The starting design was a 123-residue nanobody (VHH) that had no well-defined position on its target, a virion structural protein. All structures and binding outcomes described here were computed predictions, with no measured affinities behind them.

Target sequence: MTIPQTALDQWLVDKGIRSAYEVNSGDCENFAMDHQEYIPGSEIIGTDNMLGWDTDYPGHIWLFDGSKHYDSEALEGVVDYLDLPIFKRYINRSSTNDAGNVSL

Starting design: QVQLQESGGGLVQAGSSLRLACAATGSISDLNGVGWYRQAPGKQRGMVAIITRDDSTYYADSVKGRFTISRDNAKNTVYLQMNSLKPEDTATYYCHAISPGSGSTRKQIYVYWGQGTQVTVSS

Co-folded model of the target and the binder:
Amino acid sequence: MTIPQTALDQWLVDKGIRSAYEVNSGDCENFAMDHQEYIPGSEIIGTDNMLGWDTDYPGHIWLFDGSKHYDSEALEGVVDYLDLPIFKRYINRSSTNDAGNVSL
Amino acid sequence: QVQLQESGGGLVQAGSSLRLACAATGSISDLNGVGWYRQAPGKQRGMVAIITRDDSTYYADSVKGRFTISRDNAKNTVYLQMNSLKPEDTATYYCHAISPGSGSTRKQIYVYWGQGTQVTVSS
């Protein structure tokens, strides 16, 4: 199952949002609600913590069909929710390994 | 509330096998994203293996063909059989699960992590 790129493209125009990336800066719940129909049987899920992780973790809301996780940046879904681009960006920000970087 | 408890880690030589177990309180068959992650010093925590509620399995490329995830719902336990271990597999291994959604119309999930079990593979 996938969310059609054409559905996302039209939704961005309708909402005045510039990109799938910007959806996840405040419109992730609206995206999930408006695209749930494309992933039948999916649930709208979210978390504002990752038990045992940094308290600066951003909240996020997305779709889960029992196997894959979907948001505006992952229309074909990912098995590991940590592969959602918003979470990959957060994890990469927390893990540094070069000039001025700190390994966490 | 779900609690996850890992066991089976240890120090082994390259080429050896280990079997990790993760016992859960409550019914593991009701949990999502059940599996194993690992974190080596200086690296990000990464997925090793996931077993879905329909028993589909997913593996990191680095462990495919060597590791096997399985689940025993009657024992509320998930296992990771690790064969042909390499020094690069040295890490703390964490059991992981996601609760089903609860609450109102938006389902807040909780992510559960075990405390971790150390696997050290010497060359």

Residues are numbered sequentially along each chain, not by an antibody scheme, and every mutation was in the binder.

Design 1 combined I50K and R53P in CDR2 with G101N and R106N in CDR3, and it scored below the starting design. Neither binder could be placed reliably on the target, so contacts could not explain the drop.

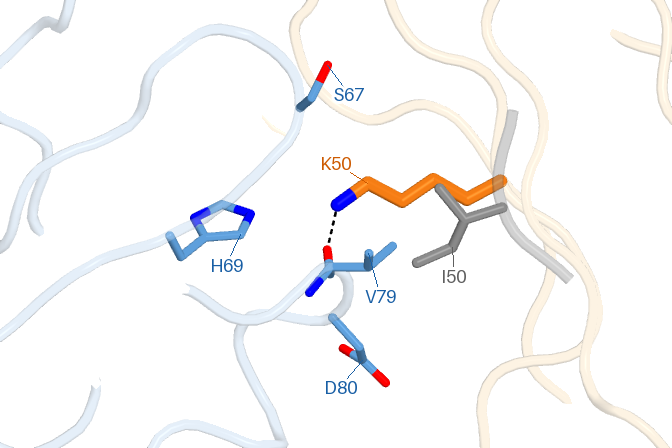
Close-up of I50K with target S67, H69, V79 and D80, showing the old side chain in gray, the new one in orange and target residues in blue. The close-ups each come from a single predicted structure, whose polar contacts are dashed; a bond that most other predictions lack is treated as absent in the text.

Design 2 made the single CDR3 mutation K107N and scored about level with the start. Trading a positive charge for a neutral amide left the binding position unresolved.

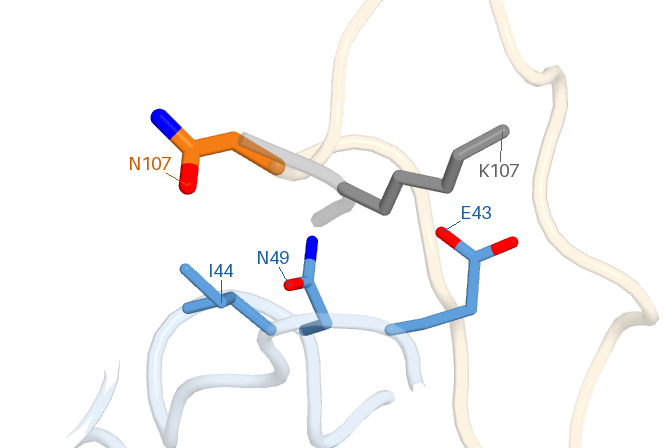
K107N with target E43, I44 and N49.

Design 3, with T52Q and Y58L in CDR2 and H96L and I98Y in CDR3, was predicted to bind worse than the start. Its placement was again too uncertain to interpret.

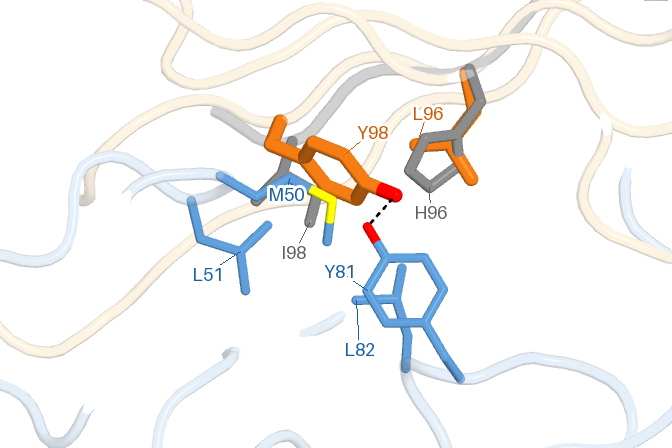
I98Y and H96L with target M50, L51, Y81 and L82, the old binder laid onto the new pose.

In design 4, R53N and Y58V in CDR2 accompanied I98G and I109M in CDR3, and the result scored below the start. No dependable interface emerged to show why.

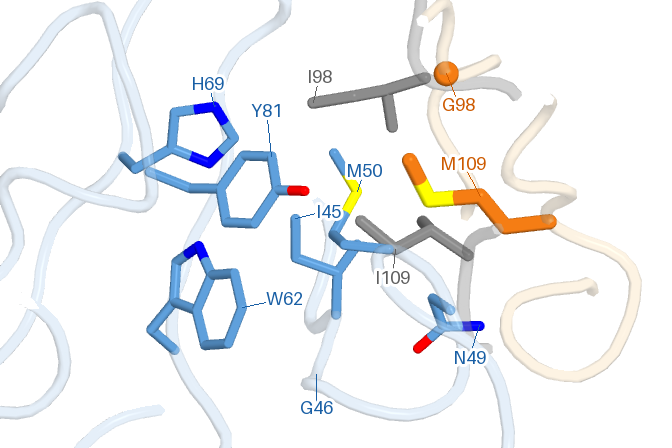
I109M and I98G with target I45, G46, W62 and Y81.

Design 5 joined Y58F in CDR2 to I98E, K107R and Y112F in CDR3 and was predicted to bind worse. It also lacked a settled pose, and the starting design remained the running best.

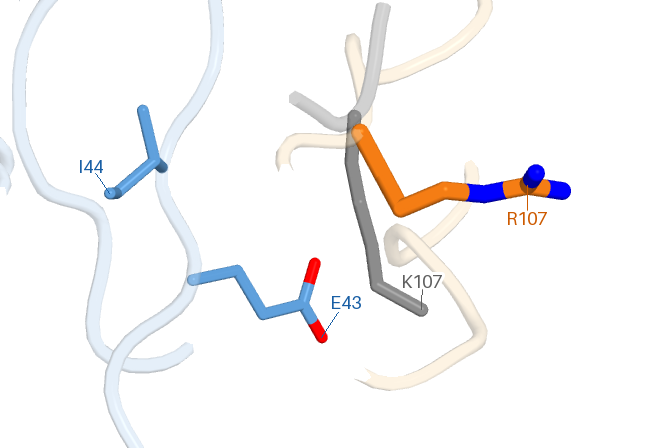
K107R with target E43 and I44.

Design 6 carried only P100I, in CDR3, and scored far above the start. The nanobody now took a defined pose, with its I100 resting against target I45 and F64, two hydrophobic strand residues. Isoleucine offers such a patch a larger nonpolar side chain than proline, and it also frees the backbone from proline's ring. Either effect may have helped seat the loop. This design became the running best.

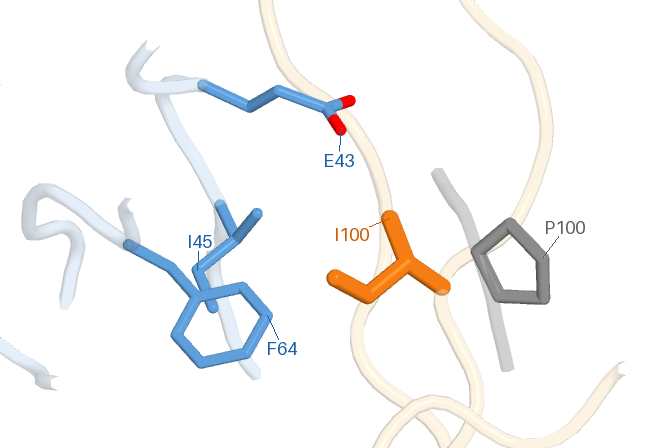
P100I with target E43, I45 and F64.

Design 7 introduced T52V, I98V, I100V and T105Y, and it was predicted to bind far worse than design 6. Beforehand, binder T52 had lain against target S67, binder I98 against target Y81 and binder I100 against the hydrophobic patch, while binder T105 grazed target I44. Afterwards the pose was no longer reliable. The combination could not show which mutation unsettled it, and it was discarded.

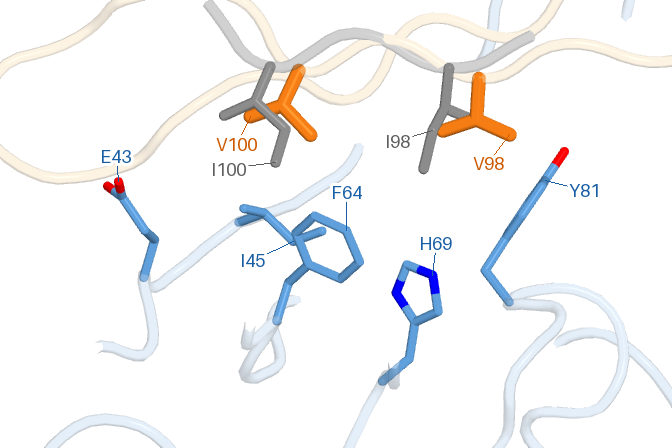
I100V and I98V with target I45, F64 and Y81.

Design 8 made I100V alone and scored far below the running best. Valine still reached target I45 and F64, but contacts shifted elsewhere. Binder H96 lost both its hydrogen bond and its packing with target Y81, and binder I109 exchanged packing against target G46 for Y81. Valine is only one carbon smaller than isoleucine, which suggested that the exact fit here influenced how the rest of CDR3 sat. I100 was retained.

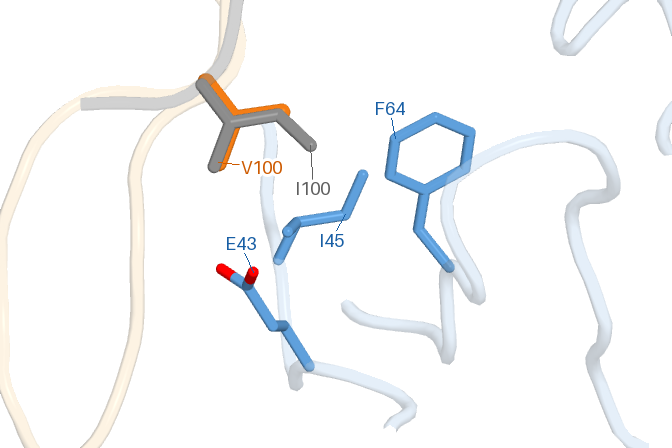
I100V with target E43, I45 and F64.

With R106Y in CDR3, design 9 was predicted to bind better than design 6. The arginine had touched target I44 and I61; the tyrosine kept those contacts and extended them to I45 and G46. Binder framework residue M47 also came against target D80. A flat aromatic ring probably covered this largely nonpolar strand surface better than a flexible, charged side chain. Design 9 became the running best.

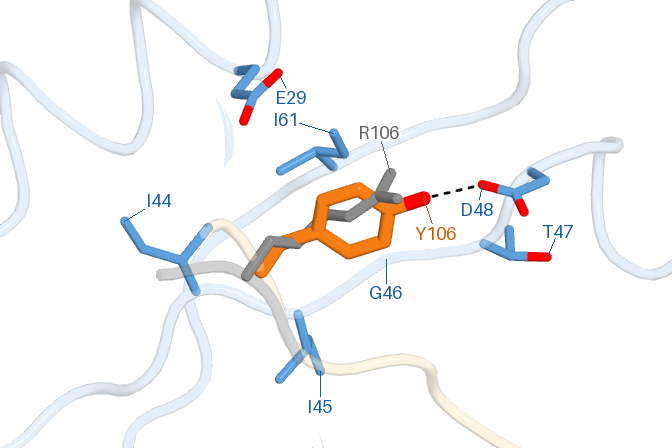
R106Y with target I44, I45, G46, D48 and I61.

Design 10 added N32A in CDR1, T52N in CDR2, and I98L and I109L in CDR3, and it scored above design 9. Binder N32 had pressed against target F64, whereas the smaller alanine only brushed F64 and G66. Binder positions 52 and 98 kept their respective target partners, S67 and Y81. Binder L109 preserved a backbone hydrogen bond to target G46 and contact with W62, while its other packing moved from target I45 and G46 to T47.

Elsewhere, binder Y58 gained contact with target S67, binder I50 left target V79, and binder K107 lost its packing against target E43 while still forming a salt bridge with it. The gain may have reflected a better overall fit, but no single mutation could be credited. All four were carried forward in the new running best.

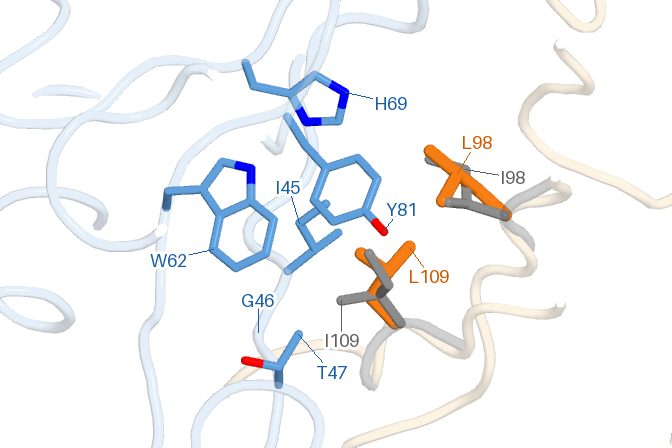
I109L and I98L with target G46, T47, W62 and Y81.

Design 11 made K107I and was predicted to bind far worse than design 10. The lysine had formed a salt bridge with target E43, and its backbone had hydrogen bonded to the backbone of target I44 and G46, as paired strands do. With isoleucine, the binder could no longer be placed with confidence. A branched, nonpolar side chain offers nothing to a carboxylate and may have disturbed that pairing. The mutation was dropped.

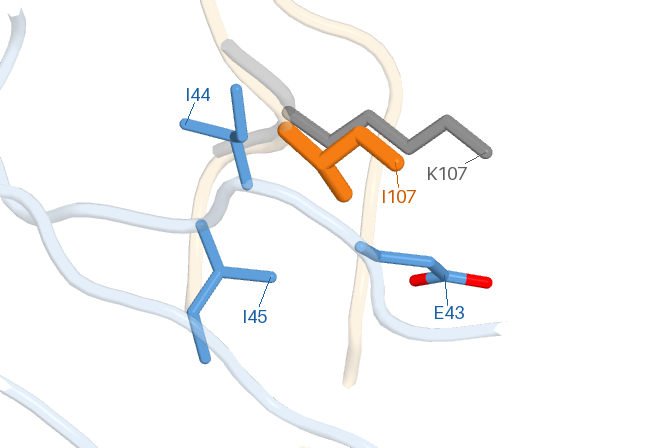
K107I with target E43, I44 and I45.

Design 12, comprising N52T, I100L, Y106R and K107S, scored far below the running best. Binder T52 still met target S67, but binder L100 touched only F64 of the target's I45 and F64 patch. In design 10, binder Y106 had covered the target strand and hydrogen bonded to D48; arginine formed salt bridges with target E29 and D48 but gave up I45 and G46. Binder S107 replaced the salt bridge to target E43 with a hydrogen bond and lost the backbone bond to G46. Framework residues Y37 and W113 of the binder also lost contact with target L82. The new charge pairs apparently did not offset these scattered losses, and nothing was kept.

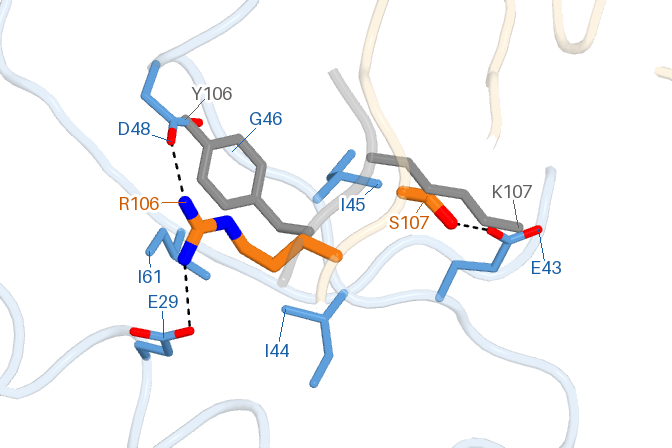
Y106R and K107S with target E29, E43, I44, G46 and D48.

Design 13 brought together A32L, N52A, Y106R and K107N and was predicted to bind far worse than design 10. Binder L32 settled against target F64, while binder A52 left target S67 and only skimmed G66. Binder R106 paired with target D48 and touched I61, but lost the tyrosine's packing along I44 to G46. Binder N107 hydrogen bonded to target E43 and kept the backbone pairing. Elsewhere, binder V111 gained target W53, but binder I100 lost target F64 and binder M47 lost target D80. The larger residue at position 32 may have competed with I100 for the patch, although no design isolated that effect. The running best was unchanged.

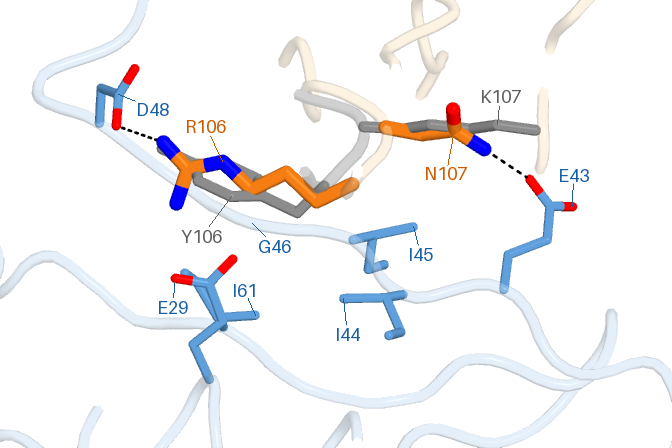
Y106R and K107N with target E43, I44, G46, D48 and I61.

Design 14 carried N52D and scored about the same as the running best. Where asparagine had simply rested against target S67, aspartate hydrogen bonded to it, as did binder Y58, and binder I50 regained target V79. The added bonds brought no clear predicted benefit, perhaps because polar groups at a loop must give up similar bonds to water. N52 stayed.

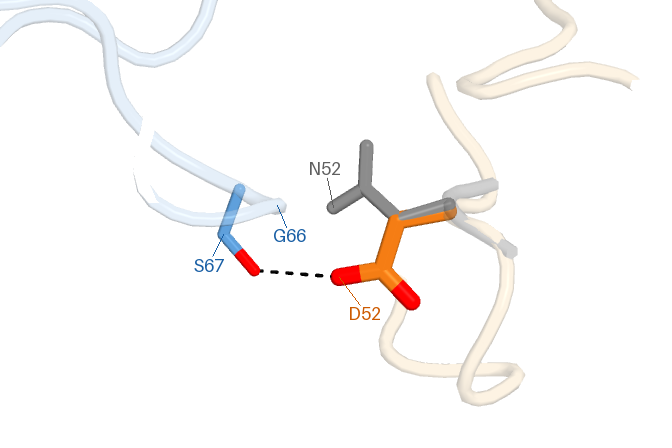
N52D with target G66 and S67.

In design 15, K107N left predicted binding essentially unchanged from design 10. The salt bridge to target E43 became a hydrogen bond, and the backbone bonds to target I44 and G46 persisted. Set beside K107I, this suggested that the positive charge was dispensable as long as the residue offered E43 a polar partner and preserved the backbone pairing. The running best kept its lysine.

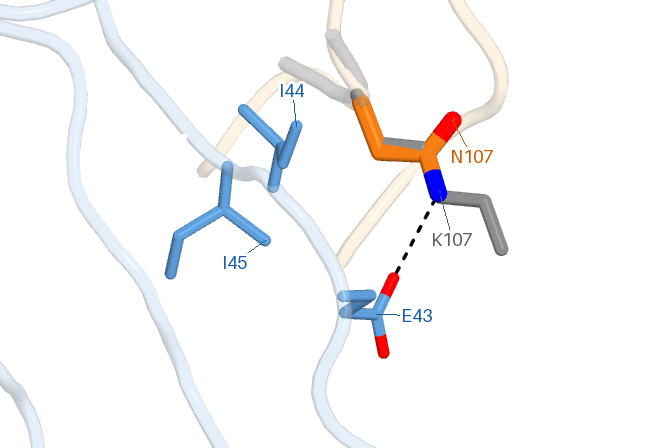
K107N with target E43, I44 and I45.

Design 16 combined A32L, L98G, I100V and K107N and scored far below the running best. Binder L32 reached target F64 and Y81, but binder G98 made only glancing contact with Y81, and binder V100 left F64 and merely grazed target E43 and I45. Binder N107 bonded as it had in design 15. Binder L109 gained target Y81, while binder M47 lost target D80 and binder N52 and Y58 lost target S67. Given the single mutations, I100V was a likelier contributor than K107N; the effects of A32L and L98G could not be separated.

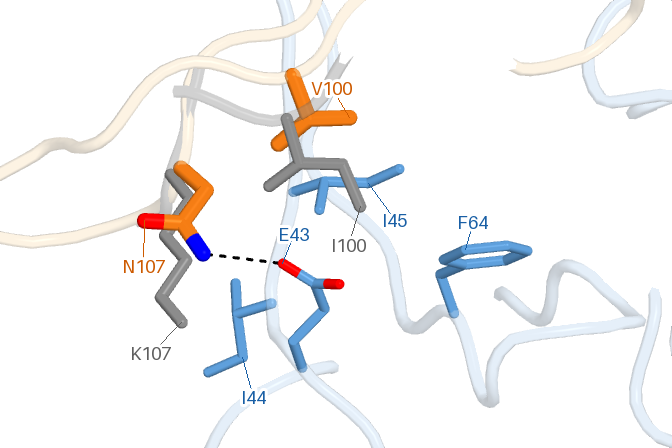
K107N and I100V with target E43, I44, I45 and F64.

Design 10 was therefore the best overall. It carried N32A, T52N, I98L, P100I, R106Y and I109L, had a confidently modelled interface, and was predicted to bind far better than the start.

Final design: QVQLQESGGGLVQAGSSLRLACAATGSISDLAGVGWYRQAPGKQRGMVAIINRDDSTYYADSVKGRFTISRDNAKNTVYLQMNSLKPEDTATYYCHALSIGSGSTYKQLYVYWGQGTQVTVSS

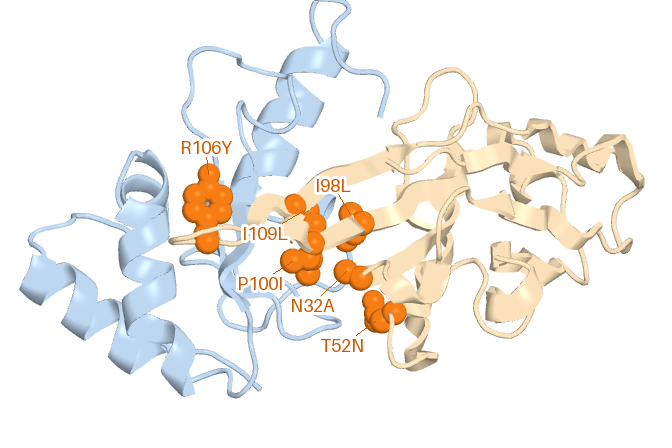
The whole final complex, with the target in pale blue, the binder in pale orange and side chains that differ from the start as orange spheres.

The predictions favored a binder whose CDR3 ran along the target strand from E43 to T47, held by backbone hydrogen bonds from binder positions 107 and 109. The clearest side-chain preferences were isoleucine at binder position 100, against target I45 and F64, and tyrosine over arginine at 106, across target I44 to G46 and I61. Position 107 was best served by a polar partner for target E43, either lysine or asparagine, and position 52 accepted asparagine or aspartate beside target S67. Alanine at 32 and leucines at 98 and 109 were supported only as part of a group.

Around this core, binder H96, L98 and V111 gathered at target Y81, while binder Y37, M47, I50 and W113 covered target D80 and L82, although their separate contributions were untested. The predictions disfavored proline or valine at 100 and isoleucine at 107, as well as combinations that gained salt bridges while giving up hydrophobic packing along the strand.